Target, a glycosyl transferase from Neisseria: MNRFKYIFSLLLASTIMLLLNGCGRSETYRGTWKAMDTNNVPMEIVFEEKQFTLSDLQKNTKKTYRYSQNTIQYENGKHRYGIQVENGANFSIAFPFQNDEECAMLIAPDNTVVMTLDRTKHLPLKDFWQLNR
Starting antibody Fv (H: is the heavy chain, L: the light chain, each numbered sequentially): VH: EVQLQESGPSLVKPSQTLSLTCSVTGDSVSSRSWSWIRKFPGNKLEYMGYIRSSGRTYYHPSLKSRISITRDTSKNQYYLQLNSVTTEDTATYYCASSTLDVWGAGTTVTVSS VL: DIVLTQSPATLSVTPGDSVSLSCRASQSVTVLLHWYQQKSHESPRLLIKYTSMLLSGIPSRFSGSGSGTDFTLSINSVETEDFGMYFCQQDLELPWTFGGGTKLEIK

Predicted starting complex, target first:
Amino acid sequence: MNRFKYIFSLLLASTIMLLLNGCGRSETYRGTWKAMDTNNVPMEIVFEEKQFTLSDLQKNTKKTYRYSQNTIQYENGKHRYGIQVENGANFSIAFPFQNDEECAMLIAPDNTVVMTLDRTKHLPLKDFWQLNR
Amino acid sequence: EVQLQESGPSLVKPSQTLSLTCSVTGDSVSSRSWSWIRKFPGNKLEYMGYIRSSGRTYYHPSLKSRISITRDTSKNQYYLQLNSVTTEDTATYYCASSTLDVWGAGTTVTVSS
Amino acid sequence: DIVLTQSPATLSVTPGDSVSLSCRASQSVTVLLHWYQQKSHESPRLLIKYTSMLLSGIPSRFSGSGSGTDFTLSINSVETEDFGMYFCQQDLELPWTFGGGTKLEIK
């Protein structure tokens, strides 16, 4: 049986010293996201300025994490934001479609997509890449 | 605080086009997805479709040949157009955020000769 | 399309009674099932999202349970302001669909 990939376990990584830089406050990814992990478990993420809340909608559990934004990348109308979870790993929030801020991906440090983010609907990863066709 | 208000005719003749406006305050019409829903006599609710911030639309398959959802960023409004109406299109029409947690007050449209 | 069937169509009760409203889906919607209240001359009001999560400001006498295909909205000790229509709604698959509604009315 394949092990489930648990976002919560990635968010519990070892303590990391917080180093903030001048890139630390983007509004693009703030607010509420309908999310789905790679096992099609529906999630919800709410990003605030200095914390986010991740909800597992099947288990009806939620946890709040403090974070800071540490990098911004722009490439041809696409955005990628590096975020450091306090006492945890460094993730990326990627907006892979040109000039589209309504859908995104949460990316783990090993460059695997760990969940899809959409403002409107819960999207399986297999359907994510068909949005802009 | 986001607020939505529908406007348009209360009476439309069969075969005409129903045109409704949703005025959005407290947010930009281009910043998120907005929906149209209708409630028929007898309390049946039907999700009609949405327009996303990118401008992409979704339409209920039964309406796809005659529905259009558009927007005007300068007026902060989005619109429903339903062509070739029949008496079966008599309903209360609601605009809403596509998360369906913010709704307009609704506007009742009667299709009758 | 996912069909949501609500029962009963009408539920007549006295204030203080406890009631359960049923919503059955034609296929699994996981926990992506939401409950709305609509009183006369008002727009729908979201009460419960994701089966069991009460929205802020909703009285604790409301609760939701279920998963997959069978869902229940419960009202413990109905109050006079609770009378009206109740709808379930799924957003797992487009078209998003609503149940036919249950009218909660005074006996």
Every structure here is a computed model, and every change in binding is judged by a structure prediction model's own score for the interface; nothing is measured in a lab.

Q: Trial 1 makes the replacements H:R52Y/L:V31L, in CDR-H2 and CDR-L1. How does the pair compare with the template, meaning the best design so far?

A: It is far inferior by the score, so the template stays as it is. In the template, H:R52 lies against target E102 and forms salt bridges with E102 and D118. H:Y52 still touches E102, adds C103 and D118, and hydrogen-bonds to D118, but a neutral tyrosine cannot form a salt bridge, which probably costs binding. L:L31 keeps the contacts of L:V31 with target L57 and Q58 and adds P42. The pose also shifts, and L:D91 loses its salt bridge with target K34. The two replacements are not separated here.

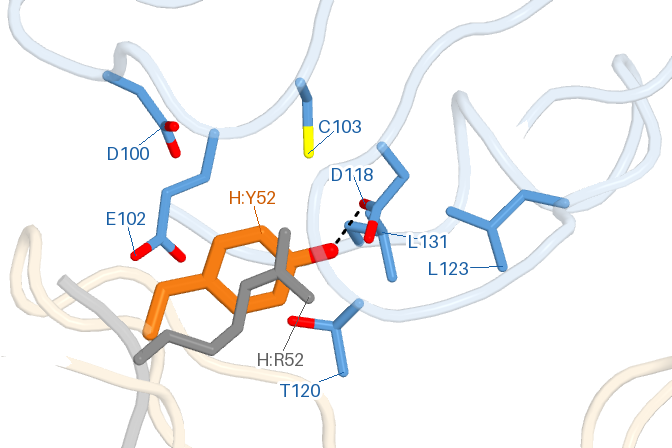
H:R52Y, with the old side chain in gray, the new one in orange and target residues including E102, D118 and T120 in blue. Each close-up shows one of several predicted models, with close polar atoms joined by dashes; only those that persist from model to model count as bonds in the text.

Q: Trial 2 makes the replacements H:R52N/H:T99N, in CDR-H2 and CDR-H3. Does the score rise or fall?

A: Predicted affinity decreases sharply, and the template is kept. H:R52 holds E102 and D118 through salt bridges, while H:T99 only grazes target K34 and R119. The model gives no trustworthy placement for the variant, so its new contacts are unknown. Asparagine is shorter than arginine and uncharged, so losing the salt bridges is a likely part of the cost, though H:T99N may contribute as well.

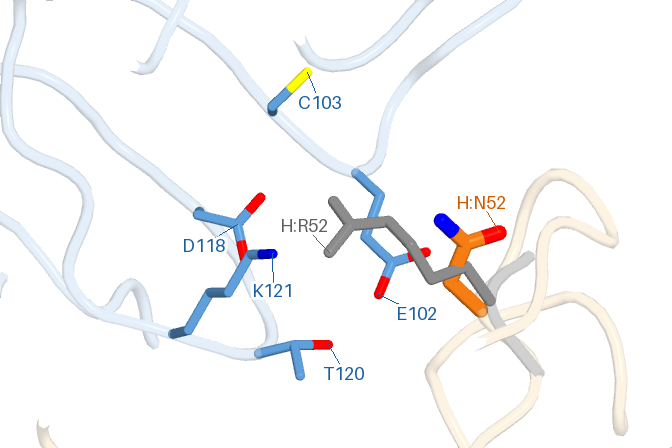
H:R52N laid onto the earlier design's pose, with target E102, D118 and K121 among the residues drawn.

Q: Trial 3 makes the single replacement H:R52K in CDR-H2, which preserves the positive charge. Is that enough?

A: No: the variant scores far below the template, which remains in place. Again the model settles on no reliable pose, so the fate of the salt bridges with target E102 and D118 cannot be read. Since lysine is also positive, charge alone does not seem to satisfy this position; arginine's larger, flat charged group may matter too.

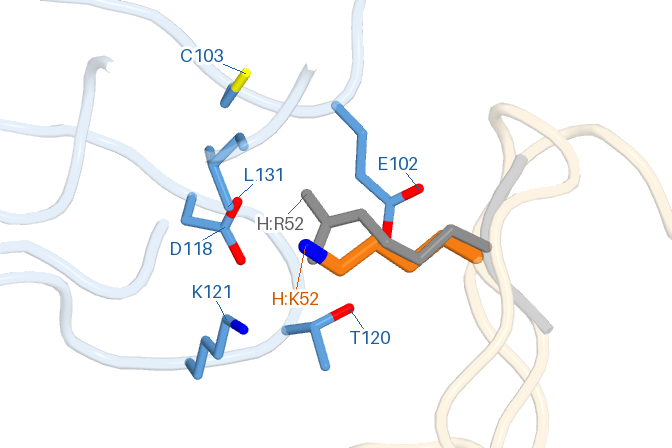
H:R52K laid onto the earlier design's pose, with target E102, D118 and K121 among the residues drawn.

Q: Trial 4 makes the replacement H:S53R, next door in CDR-H2. What happens?

A: The variant is superior by the score and becomes the new template. H:S53 hydrogen-bonds to target E102 through both its backbone and its side chain. H:R53 keeps the backbone bond and the packing but loses the side-chain bond. Meanwhile the pose shifts: H:S54 gains hydrogen bonds to E102 and H:R56 a salt bridge with D100, while H:Y50 and L:W96 come away from T120 and L:D91 from K34. A positive side chain beside acidic E102 plausibly helps, even though no salt bridge is modelled between them.

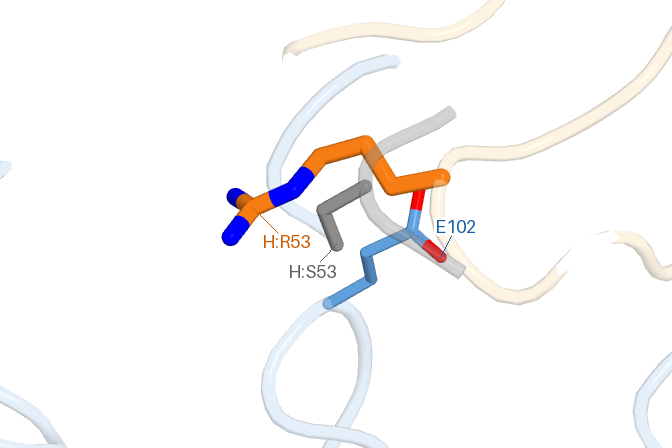
H:S53R beside target E102.

Q: Trial 5 makes the replacement L:V31T in CDR-L1. Does a polar side chain change the ranking?

A: Hardly: the variant scores level with the template, which is retained. L:V31 rests on target Q58, whereas L:T31 moves to L57 and hydrogen-bonds to its backbone. Elsewhere, H:S33 and H:Y50 gain contact with T120, but H:R56 loses its salt bridge with D100 and L:D91 the one it has with K121. These gains and losses may roughly cancel.

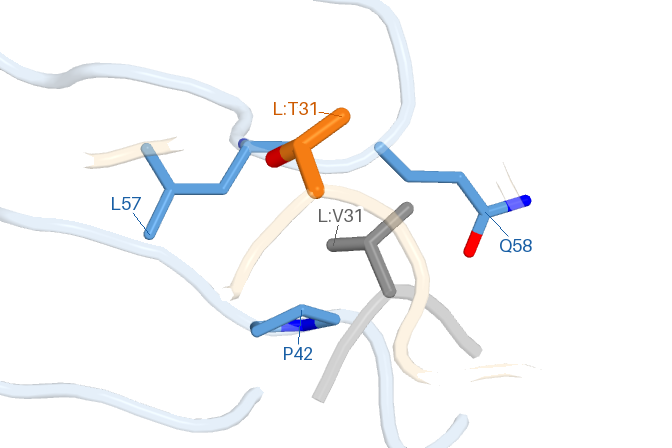
L:V31T near target P42, L57 and Q58.

Q: Trial 6 makes the replacement L:Y50I in CDR-L2. How does isoleucine fare?

A: It is computed to be unfavorable, and the template does not change. L:Y50 hydrogen-bonds to target K34 and H122 and packs against L57 and H122; L:I50 makes no steady contact at all. Isoleucine has neither a hydroxyl nor an aromatic ring, which likely explains the loss. New hydrogen bonds from H:S54 to D100 and from H:R56 to the backbone of L131 do not make up for it.

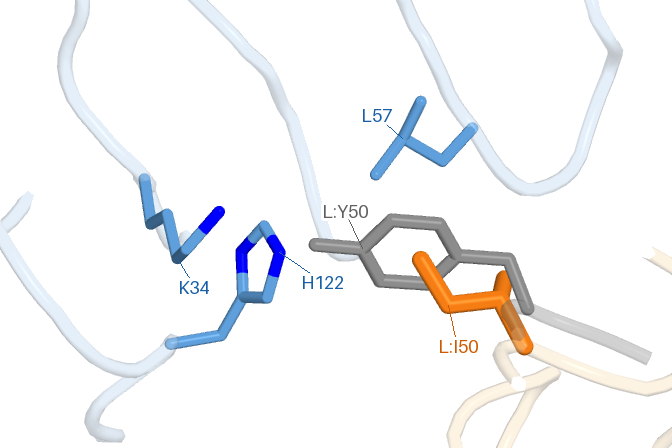
L:Y50I near target K34, L57 and H122.

Q: Trial 7 makes the replacements H:S54D/L:Y50L, in CDR-H2 and CDR-L2. Where does this variant land?

A: Far below the template by the score, so it is not carried forward. H:S54 hydrogen-bonds to target E102 through backbone and side chain, and L:Y50 has the contacts with K34, L57 and H122 described above. No dependable pose emerges for the variant. An aspartate facing acidic E102 would be expected to meet repulsion, but the leucine may also contribute, and this trial cannot divide the blame.

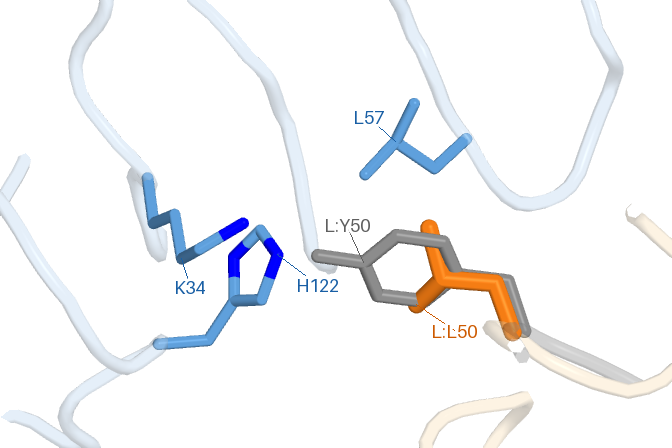
L:Y50L near target K34, L57 and H122.

Q: Trial 8 makes the replacement H:S98R in CDR-H3. Is a large, charged residue tolerated?

A: Predicted affinity decreases by a wide margin, and the template stands. H:S98 reaches target K121 through a backbone hydrogen bond, so its side chain is not what makes that contact. The variant has no pose that can be trusted. One plausible reason for the drop is that arginine brings a second positive charge close to K121.

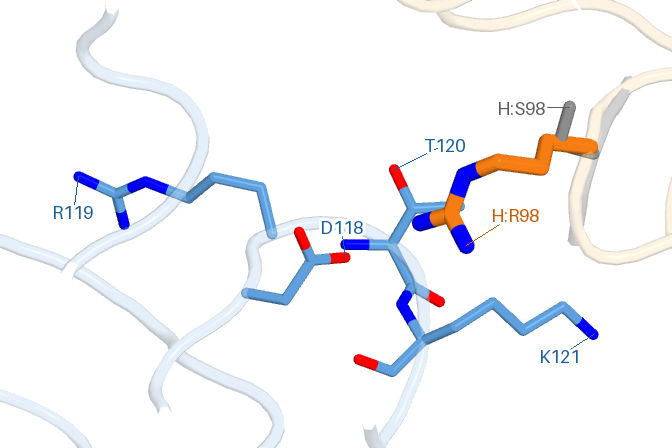
H:S98R laid onto the earlier design's pose, with target D118, R119, T120 and K121.

Q: Trial 9 makes the replacement H:R53K in CDR-H2. Can lysine stand in for arginine here?

A: By the score, yes: the two are about equal, and the template keeps H:R53. Both residues hold target E102 with a backbone hydrogen bond and by packing. That fits the idea that a long, positive side chain suits this spot, whichever of the two supplies it.

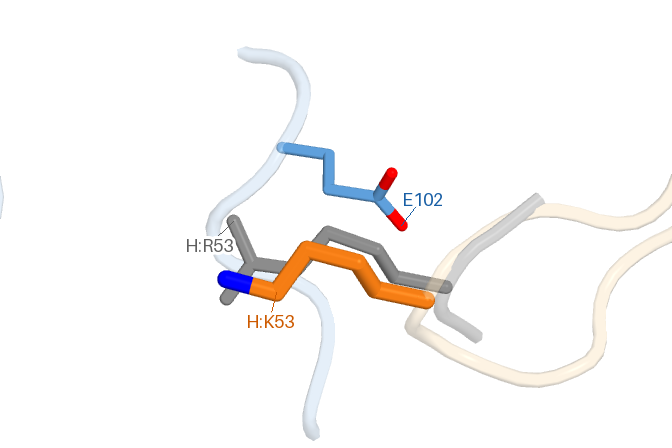
H:R53K beside target E102.

Q: Trial 10 makes the replacements H:R52V/L:L94F, in CDR-H2 and CDR-L3. What is the verdict?

A: The pair is computed to be strongly unfavorable, leaving the template unchanged. In this template H:R52 has its salt bridges with target E102 and D118 plus a hydrogen bond to N132, and L:L94 packs against D127 and L131. The variant's pose is too uncertain to interpret. Valine can offer neither charge nor hydrogen bonds from its side chain, a likely handicap, but the effect of L:L94F is not isolated.

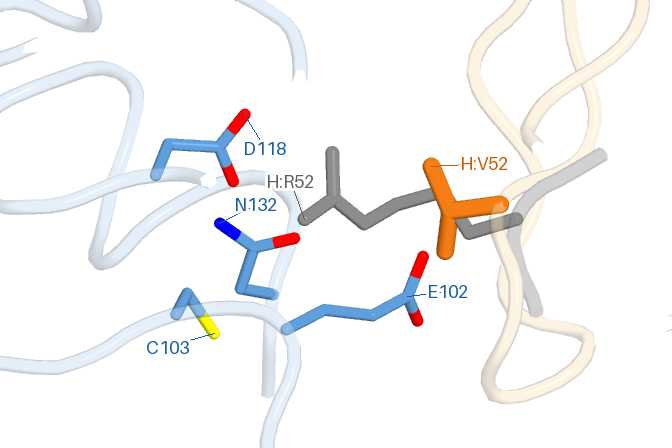
H:R52V laid onto the earlier design's pose, with target E102, C103, D118 and N132.

Q: Trial 11 makes the replacements H:S33K/L:T30S, in CDR-H1 and CDR-L1. Do they help or hurt?

A: They hurt badly: the variant scores far below the template, which is kept. Yet the contacts at stake are slight, with H:S33 only brushing target T120 and L:T30 only brushing N40, P42 and Q58. With no reliable pose for the variant, the contacts do not explain the size of the drop. Lysine is the larger change in size and charge, so it is the likelier cause, but that remains a guess.

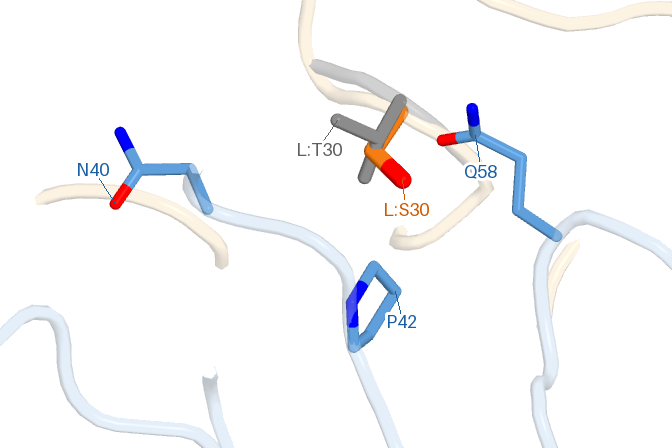
L:T30S laid onto the earlier design's pose, with target N40, P42 and Q58.

Q: Trial 12 makes the replacement H:R52Y in CDR-H2, this time alone. Does tyrosine do better without a partner?

A: The variant is still inferior by the score, and the template holds. H:Y52 packs on target E102, C103, D118 and L131 and hydrogen-bonds to D118, but the salt bridges with E102 and D118 disappear, as does the bond to N132. H:S54 also exchanges its hydrogen bonds to E102 for one to D100. More packing apparently does not repay the lost charge pairing.

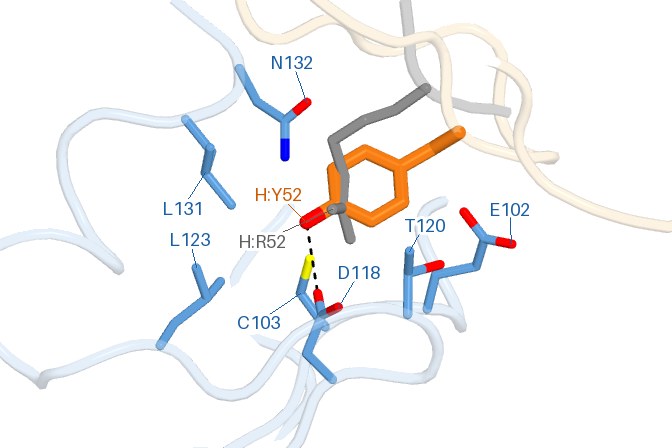
H:R52Y, with target E102, D118, L131 and N132 among the residues drawn.

Q: Trial 13 makes the replacements L:T30N/L:L94E, in CDR-L1 and CDR-L3. How do they rank?

A: The pair scores above the template and replaces it. L:N30 packs on target P42 and hydrogen-bonds to Q58, where L:T30 only brushes the surface. L:E94 gives up the contacts with D127 and L131 for a salt bridge with K121, a natural match of opposite charges. The pose shifts, with H:R53 gaining a salt bridge with E101 while H:R56 loses D100 and L:D91 loses K121. The gain belongs to the pair, since neither replacement is tried alone.

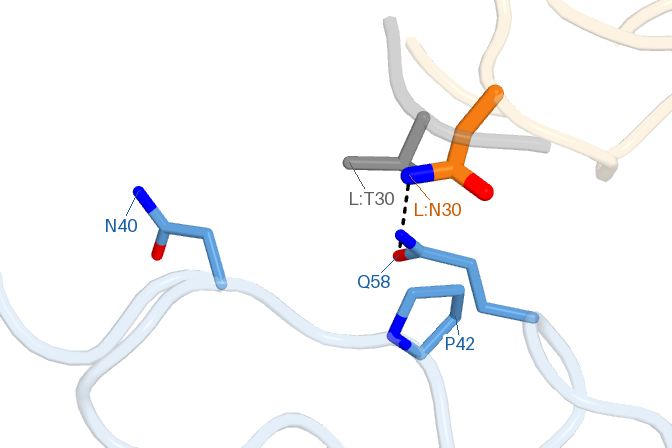
L:T30N near target N40, P42 and Q58.

Q: Trial 14 makes the replacement H:T99D in CDR-H3. What does an acidic residue do here?

A: Predicted affinity increases, and the variant becomes the template. Its direct contacts do not show why: H:T99 packs on target K34, while H:D99 only grazes it. A negative charge near positive K34 may still help, although no salt bridge is modelled. Elsewhere, H:S33 packs on T120 and H:R56 regains its salt bridge with D100, while H:R53 loses the one with E101 and H:R52 sits close to like-charged K121.

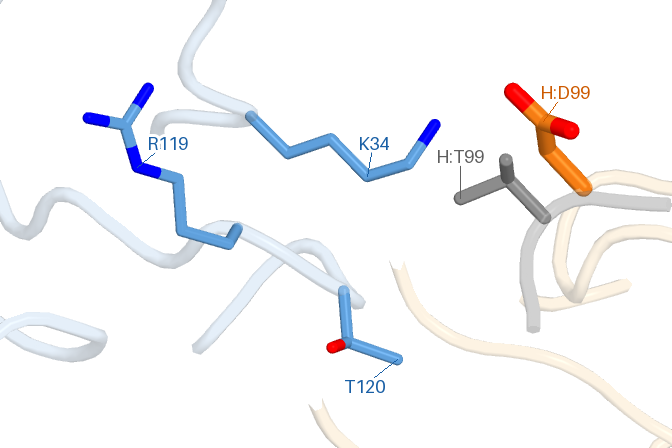
H:T99D near target K34, R119 and T120.

Q: Which design ranks best overall?

A: The one from trial 14, which carries H:S53R, H:T99D, L:T30N and L:L94E. It is far superior to the starting design by the score, and its modelled interface is confident.

Final design: VH: EVQLQESGPSLVKPSQTLSLTCSVTGDSVSSRSWSWIRKFPGNKLEYMGYIRRSGRTYYHPSLKSRISITRDTSKNQYYLQLNSVTTEDTATYYCASSDLDVWGAGTTVTVSS VL: DIVLTQSPATLSVTPGDSVSLSCRASQSVNVLLHWYQQKSHESPRLLIKYTSMLLSGIPSRFSGSGSGTDFTLSINSVETEDFGMYFCQQDLEEPWTFGGGTKLEIK

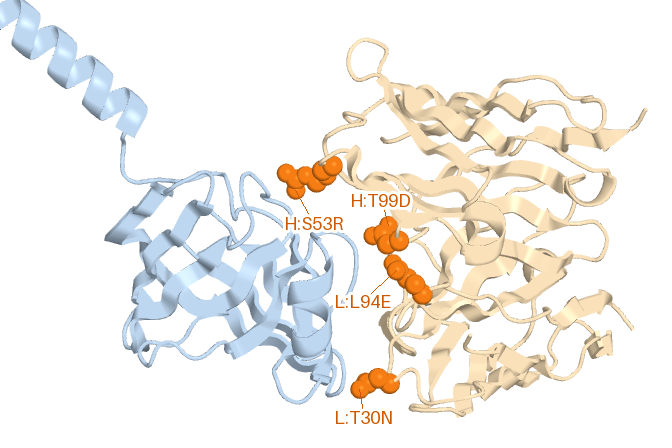
The whole final complex, with the target in pale blue, the binder in pale orange and the side chains that differ from the start as orange spheres.

Q: What does this target want from a binder, as far as the predictions go?

A: They favor positive charge from CDR-H2 against the acidic patch of target D100, E102 and D118. H:52 should stay arginine: lysine and tyrosine each score lower alone, and asparagine and valine do so in pairs. H:53 accepts arginine or lysine, both long and positive. H:S54, which hydrogen-bonds to E102, is best left alone; aspartate there fails, though only alongside L:Y50L. Near basic K34 and K121 the preference turns acidic, with aspartate favored at H:99 and glutamate at L:94, the latter tested only with L:T30N. Arginine at H:98 is to be avoided. L:50 wants tyrosine, which both packs and hydrogen-bonds, rather than a plain aliphatic side chain. L:31 takes valine or threonine equally well. Small H:S33 seems worth keeping beside T120, though lysine there is tested only in a pair.